# Designing a minibinder for an SRPBCC domain-containing protein

The target, an SRPBCC domain-containing protein from Sphingobacteriaceae: MKDTLEARVKVKGSKEKVWELWTKVEYVKIWNVPFQDWHCPKVINDVRTGGTFDFRMEKKDGSEGFNYKGSYTLVIPYARIELLQEDGRKSTVHFTEQDGNTTIVEQFEAEEKTELGLQQEFCQSVLNRFKAFAEGNLKG

The starting minibinder: SEDAGLSPEEAIERARRLIESGKSDDLARALRIILRRSESGSFTSEQVRSLAREMGAVMYPRSFDRLLEKARRSQ

Predicted starting complex, target first:
Amino acid sequence: MKDTLEARVKVKGSKEKVWELWTKVEYVKIWNVPFQDWHCPKVINDVRTGGTFDFRMEKKDGSEGFNYKGSYTLVIPYARIELLQEDGRKSTVHFTEQDGNTTIVEQFEAEEKTELGLQQEFCQSVLNRFKAFAEGNLKG
Amino acid sequence: SEDAGLSPEEAIERARRLIESGKSDDLARALRIILRRSESGSFTSEQVRSLAREMGAVMYPRSFDRLLEKARRSQ
């Protein structure tokens, strides 16, 4: 039985702008970079029900890389994304706008062999880093 | 192991120095220390969470599964 983790963040901006920053390839390549010595050279992100995603992450010196891949099982534009990773773990992202701010709530199935507290901190940091990116692009 | 014989305090400092670089190999080494010391009871839950917060500040955690693989490869 898989535990579910939840993270949330409030981002200045409309849900349409926040959705754009979350989903568009040019933005994903910027904020979805895993480590200081890595980059994300290629993103395929077909954000629709039945679409797929494939994010290529590589060490800058070329010595290693991996792909983060899966499929979108439900997409309600500007409101909700449900996805299934290659390893069968599920994730759901909700976008809710109020008073010029968009709250993102992301729910993930936990990895079974790692302490839940560690994974919870990592899940929250994903959204914190996205918030920092998004709010740096308030004019764009 | 690189934290063998270290006190819990010394192992935390070693993990923190590794985390500060933000490089994937160093982060994997730090995570390896954290996982080992968490399993043995050498680190408290709060110490583990504190180190996790520090790691999250220098890495993008959607790559957490990959970092776990790197940390566990030598096991």
């Amino acid at each position: 039985m898989k535990d579910t983790l939840e993270a949330r963040v409030k981002v200045k901006g409309s849900k349409e702008k926040v959705w754009e920053l979350w989903t568009k390839v040019e933005y994903v390549k910027i904020w979805n970079v895993p480590f200081q010595d890595w980059h994300c050279p290629k993103v395929i992100n077909d954000v629709r029900t039945g679409g797929t995603f494939d994010f290529r992450m590589e060490k800058k010196d070329g010595s290693e890389g991996f792909n983060y891949k899966g499929s979108y099982t439900l997409v309600i534009p500007y409101a909700r994304i449900e996805l299934l990773q290659e390893d069968g773990r599920k994730s759901t992202v909700h976008f809710t706008e109020q008073d010029g701010n968009t709250t993102i709530v992301e729910q993930f199935e936990a990895e079974e062999k790692t302490e839940l507290g560690l994974q919870q901190e990592f899940c929250q940091s994903v959204l914190n880093r996205f918030k920092a990116f998004a709010e740096g692009n308030l004019k764009g | 192991s690189e934290d063998a014989g270290l006190s819990p305090e010394e192992a935390i400092e070693r993990a923190r120095r590794l985390i500060e670089s933000g490089k994937s190999d160093d982060l994997a080494r730090a995570l390896r220390i954290i996982l080992r010391r968490s399993e043995s009871g050498s680190f408290t839950s709060e110490q583990v969470r504190s180190l996790a917060r520090e790691m999250g500040a220098v890495m993008y955690p959607r790559s957490f599964d990959r970092l776990l693989e790197k940390a566990r490869r030598s096991q």

All structures and outcomes here were computed by a prediction model, and real binding may differ.

## Round 1: Y60A

Y60A, in the loop after the binder's third helix, made the design far more likely to bind, by the model. The starting design could not be placed reliably on the target. Now A60 rested against the target's V126 and R129, and its backbone hydrogen-bonded to that of target P34. The tyrosine may have been too bulky to let the loop come this close. This design became the parent.

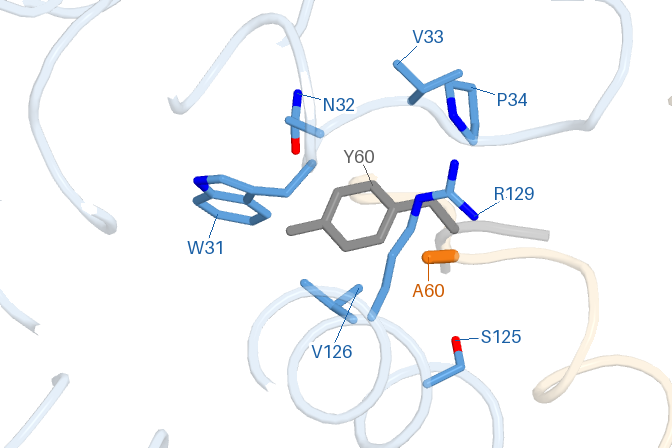
Y60A near target P34, V126 and R129, with the old side chain in gray, the new one in orange and target residues in blue. Dashes in these pictures mark polar contacts in a single prediction; only those that persist from model to model count as bonds in the text.

## Round 2: M55L

With M55L in helix 3, the modelled interface deteriorated. M55 had lain against the target's F122, whereas leucine found no lasting contact, and binder A60 lost target V126 and R129. Both side chains are hydrophobic, but the shorter, branched leucine probably lacked the reach to meet the ring. The parent kept M55.

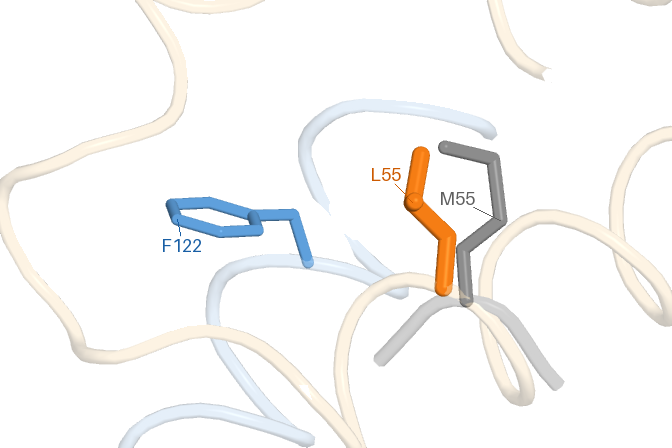
M55L beside target F122.

## Round 3: S21L, L31V and R53E

This round combined S21L in helix 1, L31V in helix 2 and R53E in helix 3. Binding became far less likely, by the model, and the set was dropped. In the parent, S21 had grazed target Q36, L31 had met target F122, and R53 had formed a salt bridge with target E121. The variant had no dependable placement. Repulsion between the new glutamate and E121 is plausible, as is poorer coverage of F122 by valine, but the effects cannot be separated.

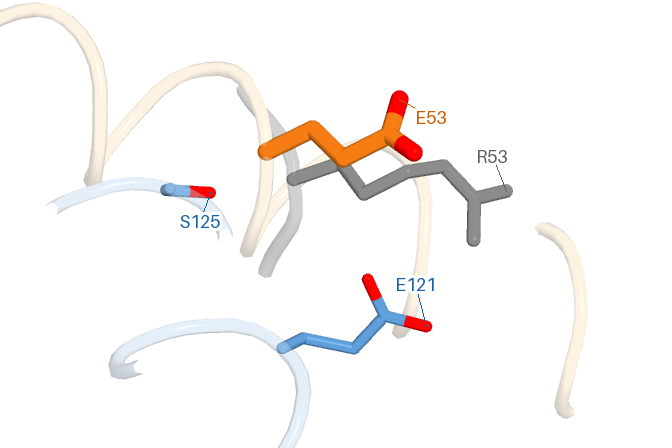
R53E with target E121 and S125.

## Round 4: S63Y

The loop replacement S63Y caused a large deterioration in the modelled interface. Serine had only brushed target R89. Tyrosine hydrogen-bonded to target N32 and also reached P34, M57, F66 and Y68. Elsewhere, however, binder V48 lost target L118, and binder M59 lost its backbone hydrogen bond with target S125. Making room for the ring may have unsettled the surrounding fit, so its many new contacts were a poor guide. S63 stayed.

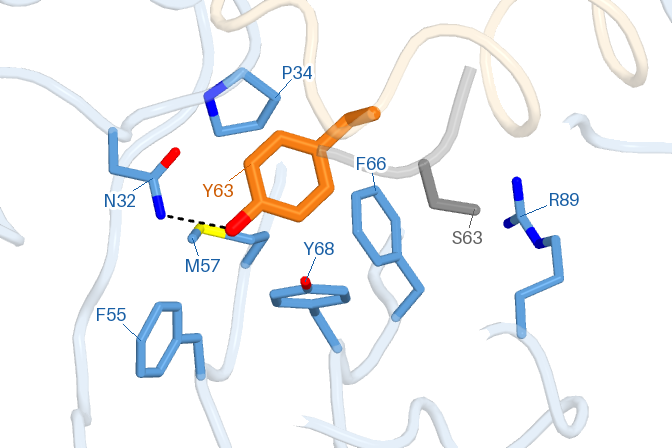
S63Y among target N32, P34, M57, F66, Y68 and R89.

## Round 5: R62A

By the model, R62A in the same loop left the design less likely to bind. Arginine had touched the target's W31, Y68 and V126, of which alanine kept only Y68. The salt bridge from binder R49 to target E121 also disappeared. Arginine's long side chain offers nonpolar surface as well as charge, and a methyl group was probably too small for this aromatic patch. The parent was unchanged.

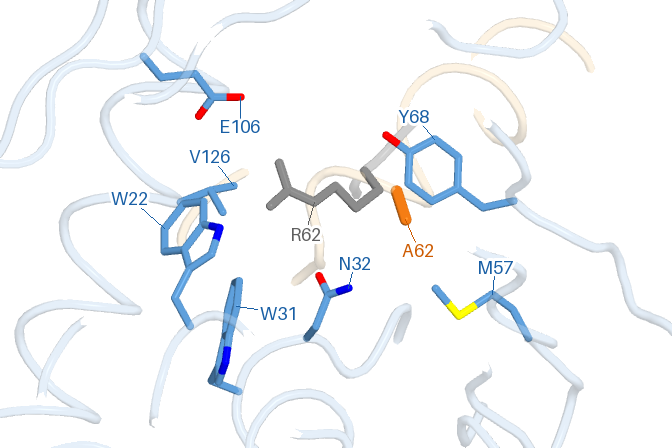
R62A near target W31, Y68 and V126.

## Round 6: M59T

M59T, also in the loop, left the modelled interface about as good as before. Threonine kept methionine's contact with target F35 but lost F122, and the backbone hydrogen bond moved from target S125 to R129. Binder A60 traded its earlier partners for target N32 and V33. The loop seems to have found a comparable arrangement, and the replacement was not carried forward.

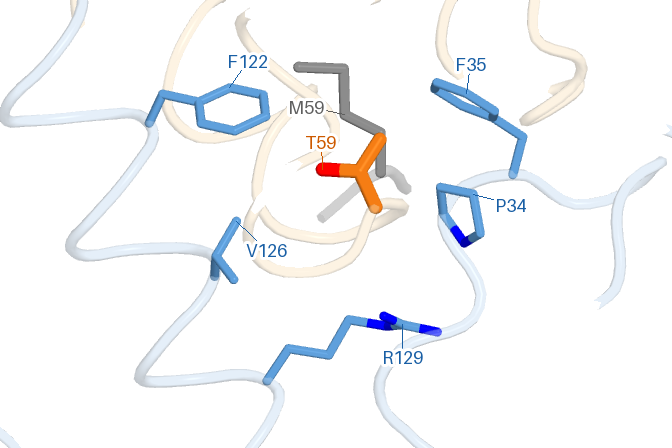
M59T with target F35, F122 and R129.

## Round 7: E39R

The charge reversal E39R in helix 2 improved the modelled interface. Neither side chain held a steady contact with the target, so direct contacts do not explain the gain. New hydrogen bonds did appear, from binder S38 to target E115 and from binder R49 to target Q120. A positive charge may suit the neighbourhood of the acidic E115 better than a negative one. E39R joined Y60A in the parent.

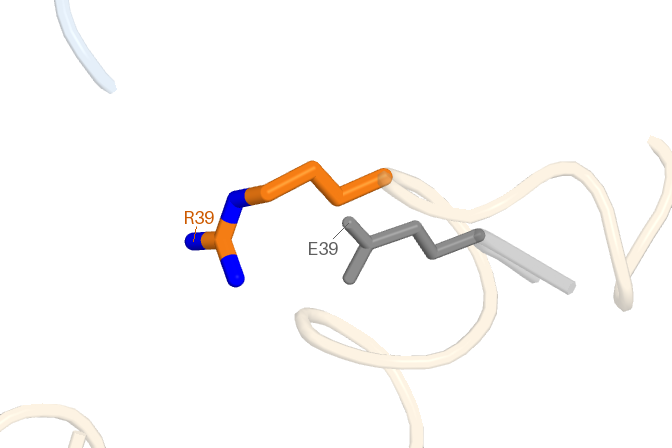
E39R, with no target residue near enough to be shown.

## Round 8: L27W

After L27W in helix 2, the design was much less likely to bind, by the model. Both leucine and tryptophan leaned on target F35, but the binder's loop suffered: M59 lost its backbone hydrogen bond with target S125, and A60 lost target V126 and R129. The larger ring may have disturbed how the loop sat in this parent, which retained L27.

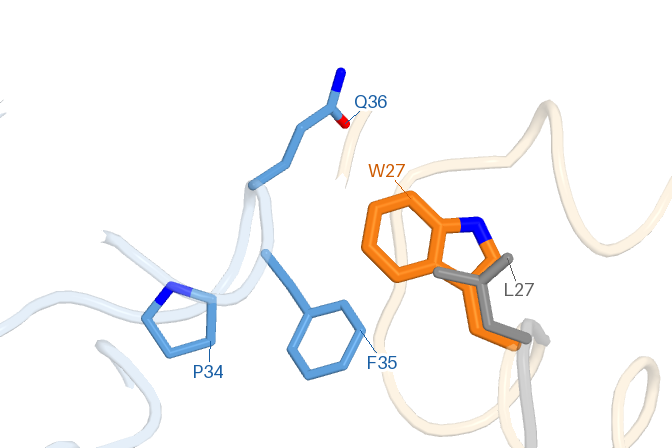
L27W beside target P34, F35 and Q36.

## Round 9: V58K

V58K went into the end of helix 3, and the modelled interface deteriorated sharply. Valine had no persistent target contact, and lysine only skimmed the target's P34, F35 and R129. Hydrogen bonds involving binder S38, R49 and M59 were lost. Lysine's charge may have been unwelcome near R129, or valine may have supported the binder's own fold. The replacement was discarded.

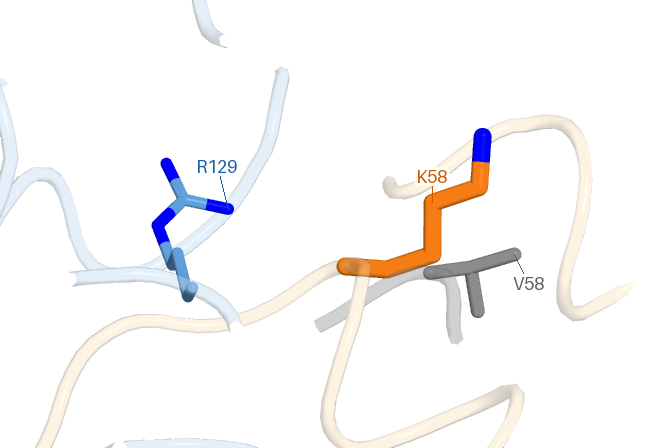
V58K near target R129.

## Round 10: R62I

The model made binding far less likely with the loop replacement R62I. In this parent, arginine lay against target W31, M57 and Y68. Isoleucine kept the latter two and exchanged W31 for target N32 and F55, while hydrogen bonds to target Q120 and S125 vanished elsewhere. A hydrophobic residue should suit this patch, so the difficulty may have been fitting a branched side chain into the loop as it then stood. R62 remained.

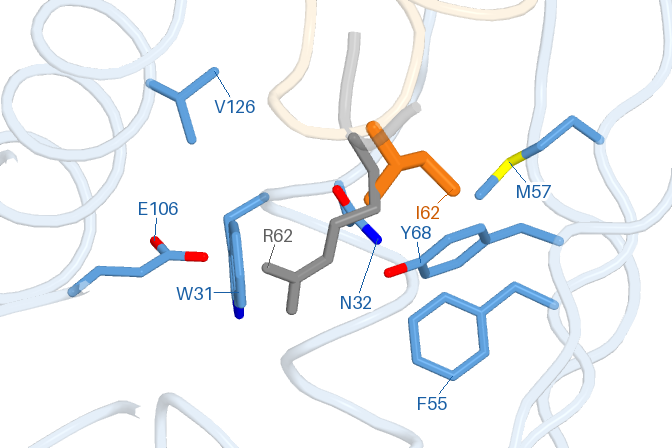
R62I among target W31, N32, F55, M57 and Y68.

## Round 11: S38F, A52I and S63M

S38F in helix 2, A52I in helix 3 and S63M in the loop together made the modelled interface much worse. F38 touched target E115 and L118 but could not supply serine's hydrogen bond to E115. I52 exchanged target L118 for F122, and M63 left target Y68 for a patch including F35, W38 and M57. Binder R49 lost its polar links to target Q120 and E121. The added bulk may have crowded the interface, though no single replacement can be blamed. None was kept.

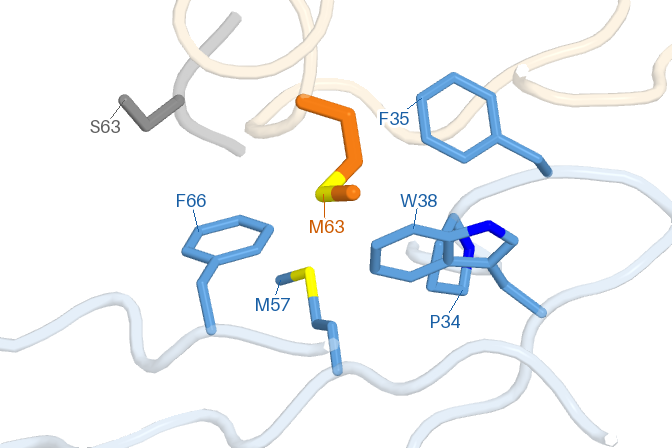
S63M with target P34, F35, W38, M57 and F66, the old binder superimposed on the new pose.

## Round 12: S24H, R49D and L67V

With S24H in helix 2, R49D in helix 3 and L67V in helix 4, predicted binding became far less likely. The model no longer settled on a pose. In the parent, S24 had hydrogen-bonded with target D37 and W38, R49 had engaged target Q120 and E121, and L67 had touched target F35. Aspartate would be expected to repel E121, but the other replacements could also have contributed. The parent stood.

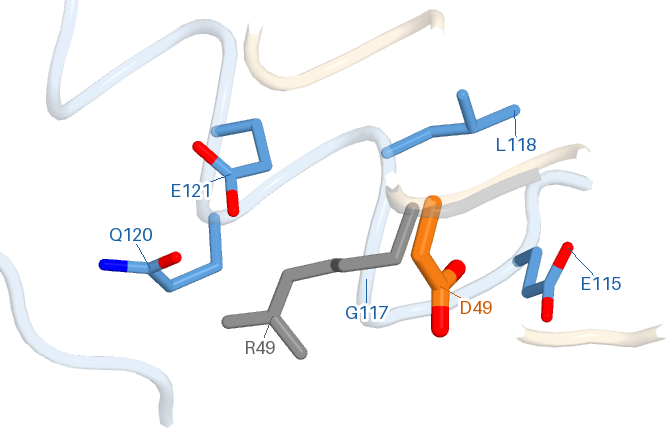
R49D near target G117, Q120 and E121, the variant overlaid on the parent's pose.

## Round 13: V48K, P61Y and F64Y

The replacements were V48K in helix 3, P61Y in the loop and F64Y in helix 4, and the modelled interface deteriorated. K48 formed a salt bridge with target E115 but gave up valine's contact with L118. Y61 added target P34 and F66 to proline's F35 contact, while Y64 kept target F122 and lost Q119. Hydrogen bonds from binder S38 and R49 disappeared, perhaps outweighing the gains. The combination was set aside.

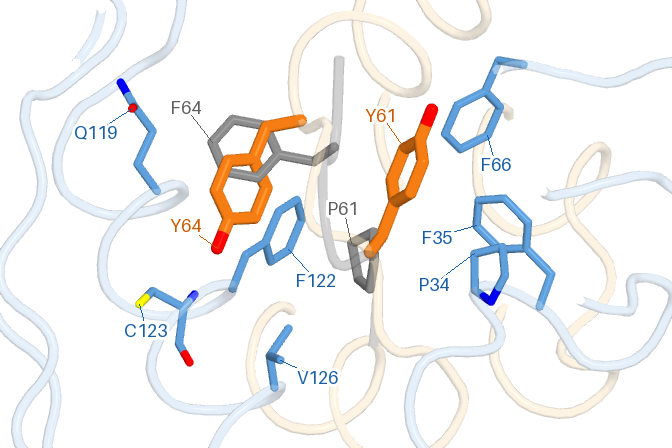
P61Y and F64Y with target P34, F35, F66, Q119 and F122.

## Round 14: L27W, R62I and R66P

The replacements were L27W in helix 2, R62I in the loop and R66P in helix 4, and the modelled interface improved. W27 still met target F35, and P66, like arginine before it, met target F66. I62 nestled among target W31, N32, F55 and Y68, with a backbone hydrogen bond to N32. Binder S45 gained a hydrogen bond to target E115, although backbone bonds with target Q36 and D37 were lost.

L27W and R62I had each been very unfavorable alone, so their effects depended on context. Proline restricts the backbone and is often tolerated in a helix's first turn, where it may have helped position the adjoining loop. All three entered the parent.

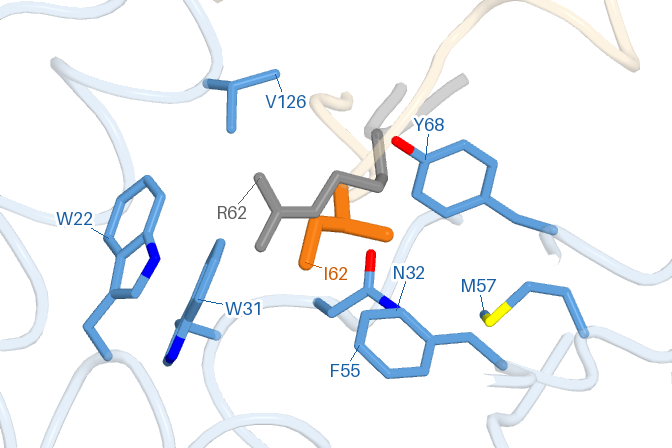
R62I surrounded by target W31, N32, F55 and Y68.

## Round 15: F64E

F64E, at the start of helix 4, made binding much less likely, by the model. Phenylalanine had covered target F122 and V126, whereas glutamate found no stable partner. The binder shifted, its A60 leaving target S125 and V126 and its I62 leaving target W31. Burying a charge against nonpolar surface is costly, and the ring had probably anchored the loop as well. F64 was retained.

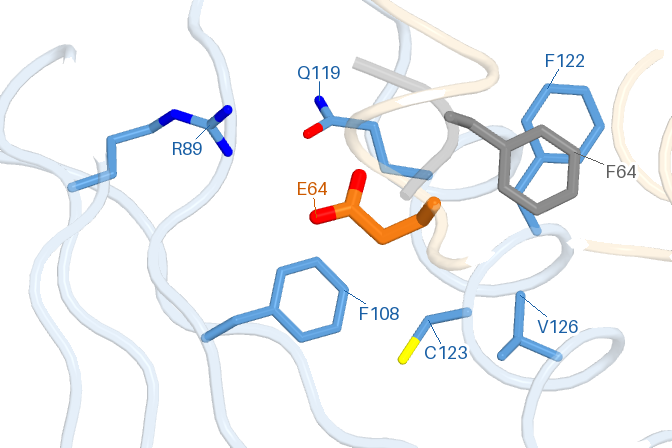
F64E beside target F122 and V126.

## Round 16: R53N, L67Y and R72D

Combining R53N in helix 3 with L67Y and R72D in helix 4 brought a steep deterioration in the modelled interface. N53 had a hydrogen bond to target E121 in place of a salt bridge. Y67 extended from target F66 to F35 and W38. R72 had formed a salt bridge with target E111 and a hydrogen bond with T114, but aspartate merely grazed target K113. Lost charge pairing is a reasonable explanation, though it was not isolated. These replacements were rejected.

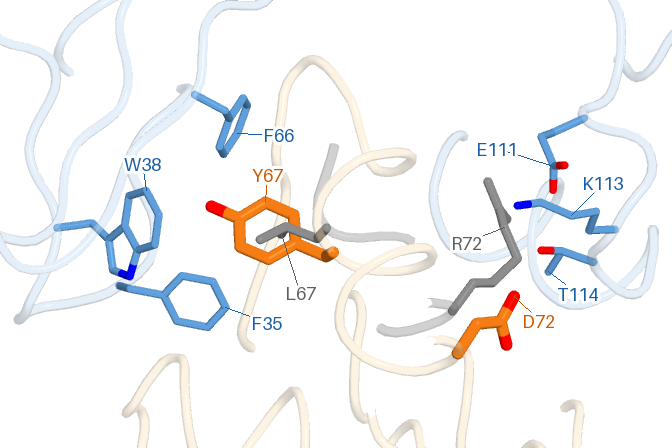
L67Y and R72D with target F35, W38, F66, E111, K113 and T114.

## Round 17: P66R

P66R restored the original arginine in helix 4, and the design became far less likely to bind, by the model. Proline had rested on target F66, and without it no reliable pose emerged. This isolated P66 as important alongside W27 and I62. Since arginine had reached the same target residue in earlier parents, proline's contribution probably lay in shaping the backbone. P66 stayed.

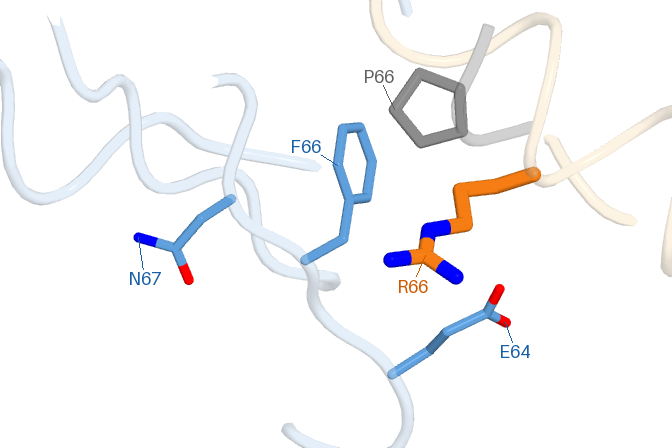
P66R near target E64, F66 and N67.

## The final design: L27W, E39R, Y60A, R62I and R66P

The best design came from round 14. By the model, it was far more likely to bind than the start, and its interface was confidently predicted.

Its sequence: SEDAGLSPEEAIERARRLIESGKSDDWARALRIILRRSRSGSFTSEQVRSLAREMGAVMAPISFDPLLEKARRSQ

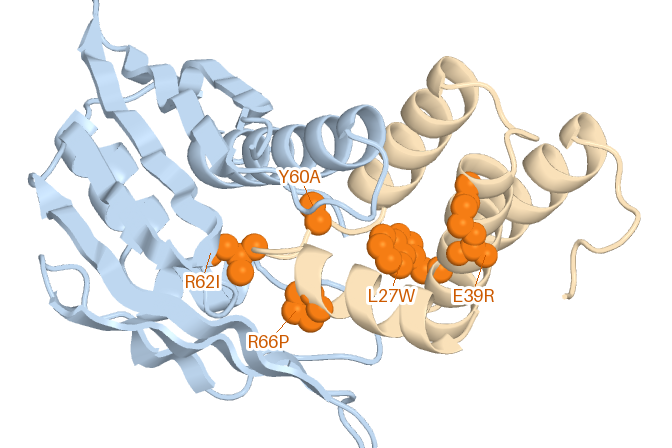
The final complex, with the target in pale blue, the binder in pale orange and side chains that differ from the start as orange spheres.

## What this target wants from a binder

The predictions favor nonpolar coverage of the target's F122 and V126, with binder L31 and the long M55 on F122, and the aromatic F64 on both. Binder W27 and M59 covered target F35. In the binder's loop, they favor a small alanine at 60, serine over tyrosine at 63, and enough side chain at 62 to reach target W31 and Y68. Arginine served there, while isoleucine was part of an improvement only together with W27 and P66.

Around this core, the predictions favor polar partners for the target's acidic residues: binder R49 and R53 for E121, R72 for E111, S38 and S45 for E115, and S24 for D37. Support for these comes from modelled contacts and combined replacements, so their individual value is less certain. Arginine was also preferred to glutamate at binder position 39, even without a steady contact.

The model disfavored glutamate at binder position 64, lysine at 58, and combinations that put acids opposite the target's glutamates. Extra bulk often gained local contacts while costing hydrogen bonds elsewhere, so each replacement is best judged across the whole predicted interface and in the sequence that will carry it.